Biochemist: The starting design is a 63-residue minibinder, and its target is a histone deacetylase domain-containing protein from Pseudomonadota.

Target: MGFCIFNNVAVGATFLMEKYKMNKVAIIDFDVHHGNGTQDIFYNEKKVLYISSHQFPFYPGTGSEDETGKYNNILNIPLKAGTNSREFFASYNKVYDKLNEFKPEFILLSAGFDAHKNDPLANINLESKDYYTLTKEIIKIAKQVSGNKIVSILEGGYNLAAIQESAKYHVEALLEA

Starting design: NKRLHMAVFSDGEPWLGLVLELSDIDPSDYDDVRVGETMDGEPLVLVRISTKQQLDDALRAVQ

Predicted complex (target, then binder):
Amino acid sequence: MGFCIFNNVAVGATFLMEKYKMNKVAIIDFDVHHGNGTQDIFYNEKKVLYISSHQFPFYPGTGSEDETGKYNNILNIPLKAGTNSREFFASYNKVYDKLNEFKPEFILLSAGFDAHKNDPLANINLESKDYYTLTKEIIKIAKQVSGNKIVSILEGGYNLAAIQESAKYHVEALLEA
Amino acid sequence: NKRLHMAVFSDGEPWLGLVLELSDIDPSDYDDVRVGETMDGEPLVLVRISTKQQLDDALRAVQ
Repeated sequence: MGFCIFNNVAVGATFLMEKYKMNKVAIIDFDVHHGNGTQDIFYNEKKVLYISSHQFPFYPGTGSEDETGKYNNILNIPLKAGTNSREFFASYNKVYDKLNEFKPEFILLSAGFDAHKNDPLANINLESKDYYTLTKEIIKIAKQVSGNKIVSILEGGYNLAAIQESAKYHVEALLEA
Repeated sequence: NKRLHMAVFSDGEPWLGLVLELSDIDPSDYDDVRVGETMDGEPLVLVRISTKQQLDDALRAVQ
């Protein structure tokens, strides 16, 4: 289990609640693996909305839709192997609806780029530009509900050219906001 | 171990958190620079950017 990577956004959310007294923090985890550690930490925490999109079934084996948290504060979006960009974005309408309902004061992104079609281990077929589109959609909501408060933490190392291009698109979207 | 660790967007002022030493960059290439640490104690340089060229410079610095 990648404890350090997932604990970065979990420590961030805890910090926002404890130090800045925030009552509504959203975490959006778009790494291709379910963030089971982060989900476990906040399963019973009404102040945190944890959202994960991930290949399912896939490592680590968690992240079914019926894992909803004590306060209906967990939203899992399982993606079948072979999911393409159009199917991915169709599934994200639930994310945007939940964010508009929850109205987070701050959004943390757990940003992984391993759902890319060229990833050697996973079977999700995103393109590099999809990370630009995804980020722009999240920013649109952040402007409406959280006062443009977004921090993206790039979870997991990247050493492949496709991952670097995806990270560049992601950050370009943040730059343009 | 150099990497782009985080991107902060707050009130339209994008900052990038780069895990590297301050000596690995030229501070004049960026709109502002601050120094810190990751939660694991790694050297962290925060750069404020406003252009795609500055983003490219930051990504190059961590390669």

How does the binder sit?

Structural biologist: The structures and the direction of each change in binding are computed, without confirmation by measurement. The binder's first strand pairs with a target strand, with backbone hydrogen bonds from binder His5, Ala7 and Phe9 to target Leu154, Ser152 and Ile150, respectively. The binder's helix lies against a target helix, where binder Leu55 meets Val171 and Glu172, and binder Asp56 forms a salt bridge with Lys168.

Biochemist: Each candidate is compared with the template, meaning the best design so far. What does L59E do in the binder's helix?

Structural biologist: Predicted affinity falls. Binder Leu59 rests against target Lys168, whereas the glutamate candidate cannot be placed reliably. A negative charge near lysine may look attractive, but lysine also has a long hydrocarbon stem, and leucine may be the better partner for that. The starting design remains the template.

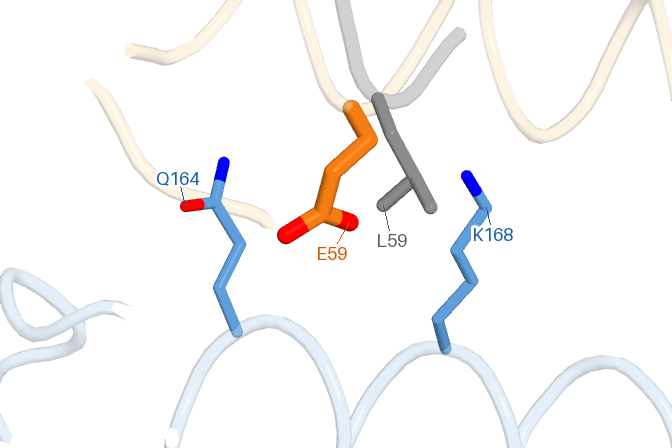
L59E beside target Gln164 and Lys168, with the old side chain in gray, the new one in orange and target residues in blue. In every panel, a dashed line is a polar contact in that particular model; some don't hold up in repeat predictions, and the text doesn't count them.

Biochemist: What about I49R, in the fourth strand?

Structural biologist: Computed binding goes down sharply, so Ile49 stays. That isoleucine makes a nonpolar contact with target Leu175. With arginine, the binder's position is too uncertain to read contacts from, but a long, charged side chain is probably a poor match for a leucine surface.

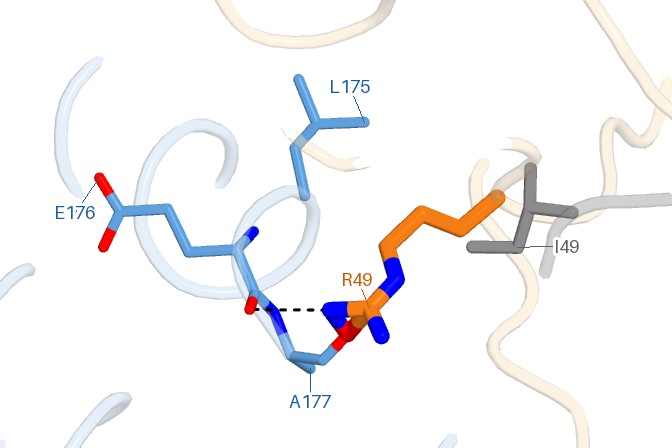
I49R with target Leu175, Glu176 and Ala177, the old binder superimposed on the new pose.

Biochemist: And F9L, in the first strand?

Structural biologist: Predicted affinity rises, and this candidate becomes the template. Leucine keeps the backbone hydrogen bond and the ring's contacts with target Asn148, Ile150, Leu174 and Ala177, and it also reaches Ile139. A smaller, branched side chain may settle into this largely hydrophobic pocket more easily than a flat ring. Elsewhere, binder Leu46 gains contact with target Phe3, while binder Asp11 loses its salt bridge to target Lys149.

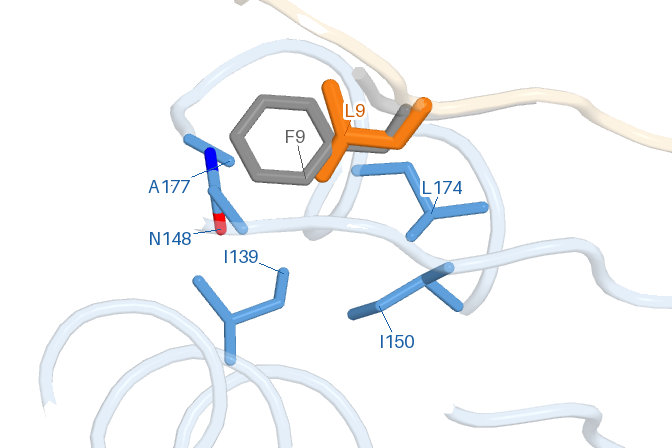
F9L among target Ile139, Asn148, Ile150, Leu174 and Ala177.

Biochemist: How does the neighbouring mutation V8I fare?

Structural biologist: Computed binding holds about level. Binder Val8 already lies against target Val151, and isoleucine keeps that contact while extending to target Phe3. The extra carbon brings no evident benefit, so the template keeps valine.

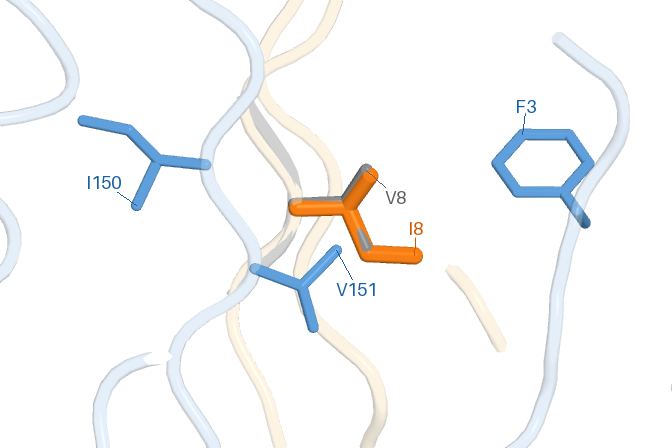
V8I near target Phe3, Ile150 and Val151.

Biochemist: What happens with A7N and L9Y together in that strand?

Structural biologist: Predicted affinity falls, and neither is kept. Both positions lose their backbone hydrogen bonds and only graze the target strand, and tyrosine gives up the pocket contacts that leucine makes. The bond from binder His5 to target Leu154 also goes, as does the contact of binder Val8 with Val151. The larger, more polar side chains seem to disrupt strand pairing, though I cannot separate their effects.

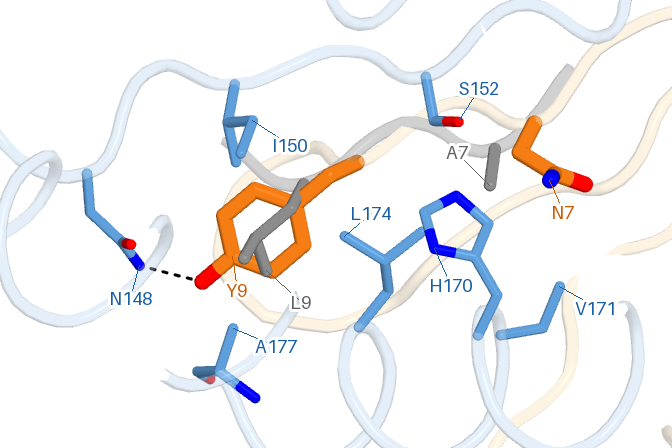
A7N and L9Y with target Asn148, Ile150, Ser152, His170, Val171, Leu174 and Ala177.

Biochemist: What does P14V do in the second strand?

Structural biologist: Computed binding goes up by a large margin. Proline touches target Leu175, while valine touches both Leu174 and Leu175, and the salt bridge from binder Asp11 to target Lys149 returns. Valine favors strand geometry and has the backbone NH that proline lacks, so it may support the binder's sheet as well as suit this nonpolar patch. The template now carries F9L and P14V.

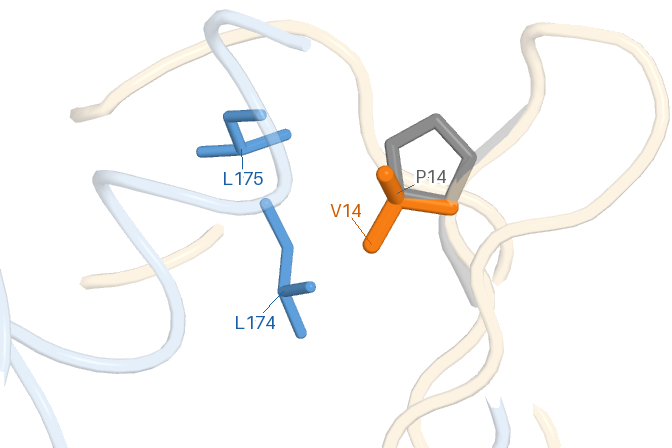
P14V beside target Leu174 and Leu175.

Biochemist: Suppose L16Y in the second strand comes with T38V in the third?

Structural biologist: There is a steep fall in predicted affinity, and the template stands. Binder Leu16 sits against target Val171, while binder Thr38 only brushes target Ile5 and Asn7. The candidate has no dependable bound arrangement. Tyrosine could be too bulky or polar for the leucine's place, but either mutation might be responsible.

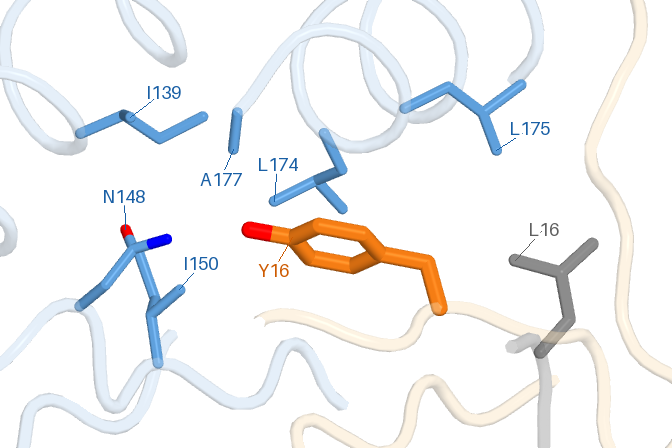
L16Y with target Ile139, Asn148, Ile150, Leu174, Leu175 and Ala177, the old binder overlaid on the new pose.

Biochemist: And A7T paired with L46W in the fourth strand?

Structural biologist: Computed binding goes down, so both are left behind. Threonine preserves the backbone bond to target Ser152 and adds contact with Leu174, and tryptophan meets target Phe3 just as leucine does. Despite some gains elsewhere, binder Val14 loses target Leu174, binder Leu16 loses Val171, and binder Met39 loses its backbone hydrogen bond to Asn7. Added bulk at either site may displace these contacts.

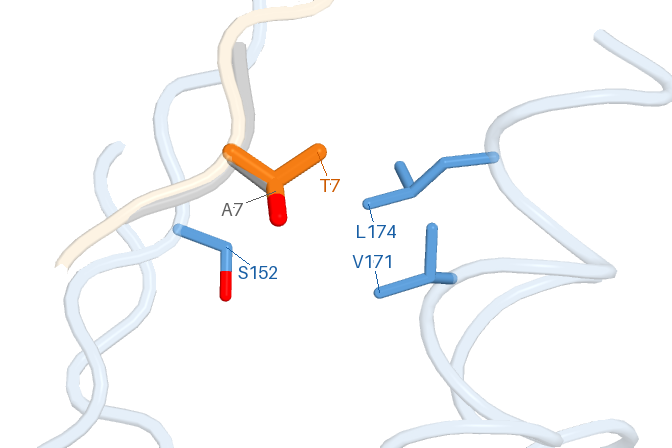
A7T near target Ser152, Val171 and Leu174.

Biochemist: What about A7L alone?

Structural biologist: Predicted affinity falls a long way. Alanine contributes its backbone bond to target Ser152. Leucine retains that and touches target Ser152, Leu154, His170, Val171 and Leu174, while binder Leu55 loses contact with Glu172. The added contacts do not explain the loss on their face. My inference is that they reflect crowding in a space suited to a methyl group. Ala7 stays.

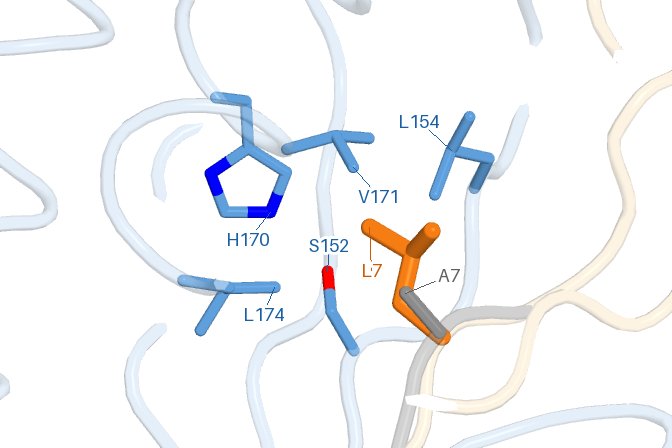
A7L among target Ser152, Leu154, His170, Val171 and Leu174.

Biochemist: How does the candidate with S10L in the first strand and L55I in the helix compare?

Structural biologist: Its computed binding goes up, and both mutations join the template. Binder Ser10 hardly reaches target Asn148 and Lys149, whereas leucine lies against Met1 and Lys149. Binder Ile55 keeps the same target partners as Leu55: Lys168, Val171, Glu172 and Leu175. Binder Gln63 gains a hydrogen bond to target Gln164, although the Asp11 salt bridge and the contact of binder Val14 with Leu174 disappear. The new nonpolar contact at position 10 is a plausible cause, but neither mutation can take the credit alone.

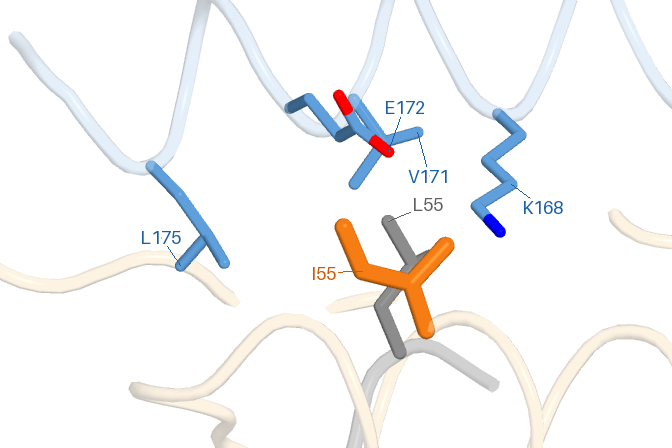
L55I beside target Lys168, Val171, Glu172 and Leu175.

Biochemist: What comes of L10M with L46F?

Structural biologist: Predicted affinity is essentially unchanged, and the template stays. Methionine keeps target Lys149 and exchanges Met1 for Phe106. Phenylalanine takes over the leucine's contact with target Phe3, while binder Arg34 loses its own contact with that ring. These look like even trades.

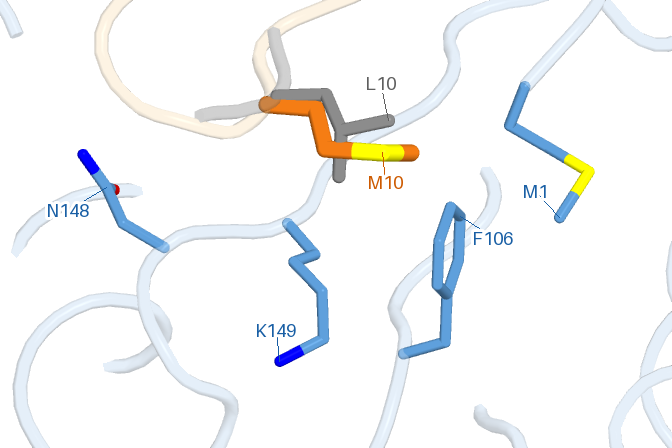
L10M with target Met1, Phe106, Asn148 and Lys149.

Biochemist: And S50F, in the loop before the helix?

Structural biologist: Computed binding goes down heavily, so serine is retained. Binder Ser50 has only a glancing contact with target Leu175, and the candidate's placement is unreliable. So little contact does not explain so large an effect. Perhaps this position needs a small polar residue, since serine often caps the start of a helix.

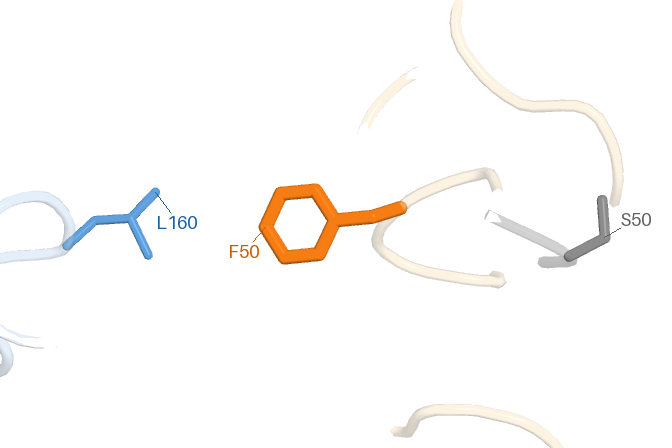
S50F with target Leu160, the old binder superimposed on the new pose.

Biochemist: What does Q63M do at the binder's C-terminus?

Structural biologist: It leaves predicted affinity about where it is. Methionine cannot keep the glutamine's hydrogen bond to target Gln164 and merely skims that residue, while binder Val62 picks up target Leu160. The new contact may compensate, or a hydrogen bond at a chain end may be worth little. The template keeps Gln63.

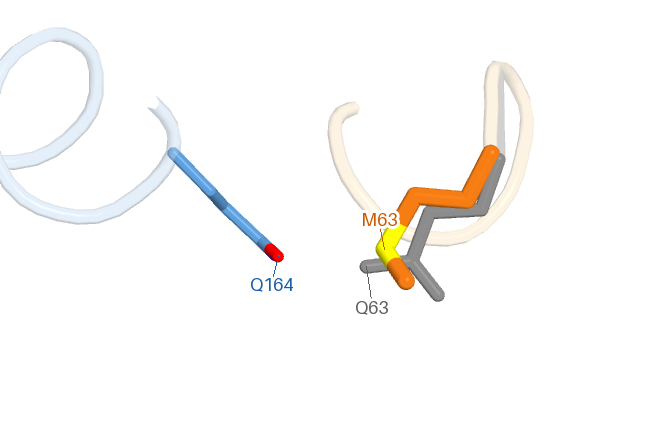
Q63M next to target Gln164.

Biochemist: How about L46F by itself?

Structural biologist: Computed binding stays much the same, and Leu46 remains. Either side chain meets target Phe3, though with phenylalanine, binder Arg34 loses Phe3 and binder Leu10 loses target Met1. Pairing aromatic rings here seems to offer no net advantage over leucine.

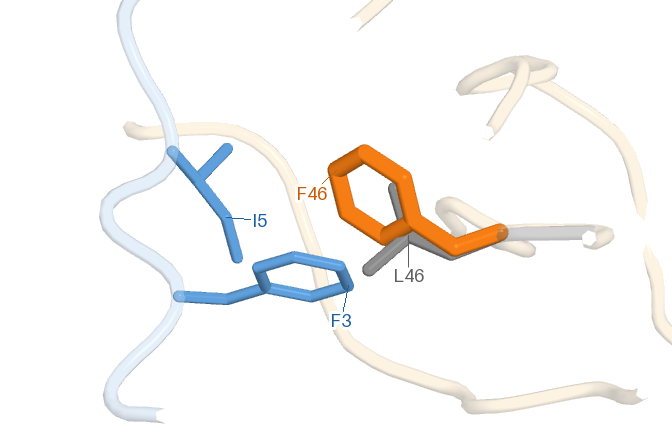
L46F near target Phe3 and Ile5.

Biochemist: And L10M by itself?

Structural biologist: There is no appreciable change in predicted affinity. Methionine again swaps target Met1 for Phe106 while holding Lys149, and binder Arg34 again loses target Phe3. The site appears to accept either hydrophobic side chain, and the template keeps leucine.

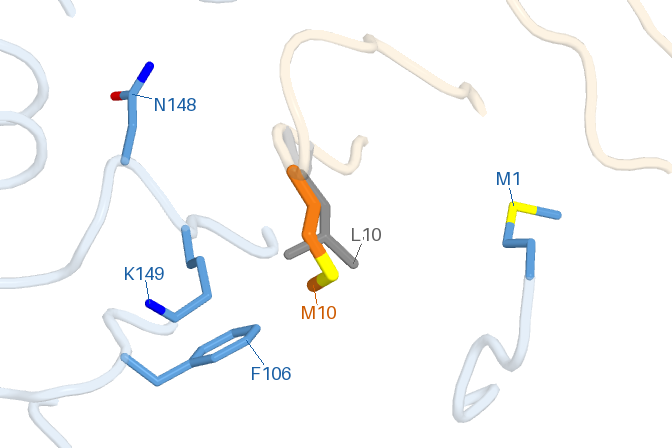
L10M beside target Met1, Phe106, Asn148 and Lys149.

Biochemist: What about D40T, in the loop after the third strand?

Structural biologist: Computed binding is about steady, so the mutation is not carried forward. Binder Asp40 forms a hydrogen bond with target Asn7, which threonine scarcely reaches. That bond probably adds little, perhaps because water can satisfy the same groups.

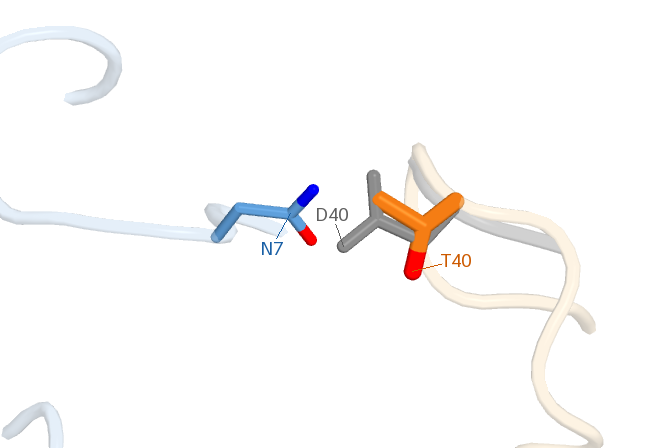
D40T next to target Asn7.

Biochemist: Which design ranks highest overall?

Structural biologist: It is the template carrying F9L, S10L, P14V and L55I. Its predicted affinity is far above that of the starting design, and its interface is modelled with confidence.

Final design: NKRLHMAVLLDGEVWLGLVLELSDIDPSDYDDVRVGETMDGEPLVLVRISTKQQIDDALRAVQ

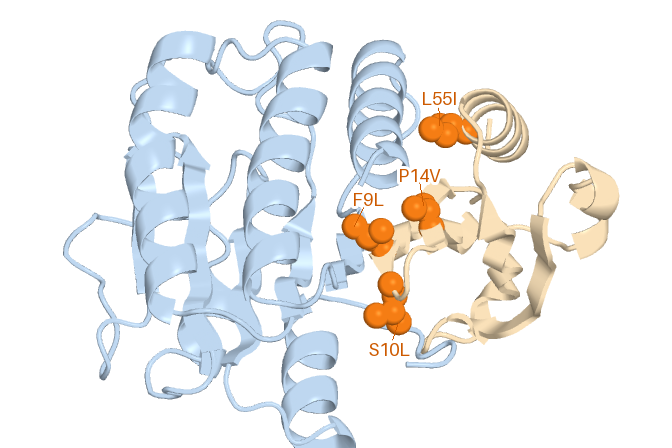
The whole final complex, with the target in pale blue, the binder in pale orange and the side chains that differ from the start as orange spheres.

Biochemist: So what does this target want from a binder?

Structural biologist: The predictions favor a paired strand flanked by medium-sized hydrophobic side chains. Binder positions 5, 7 and 9 supply the backbone bonds, with a small alanine at 7 and leucine at 9 for the pocket around target Ile150 and Leu174. Leucine or methionine suits position 10. Against the target helix bearing Lys168, Val171 and Leu175, the favored binder residues are aliphatic: Val14, Leu16, Ile49, Ile55 and Leu59.

The predictions disfavor leucine at binder position 7, proline at 14, arginine at 49, phenylalanine at 50 and glutamate at 59. Tyrosine at 9 or 16 is suspect, though each appears only alongside another mutation. Slightly larger side chains at 8 and 46, and the hydrogen bonds at 40 and 63, make little difference to computed binding. How well a side chain fits along the strand and helix seems to matter more than how many residues it touches.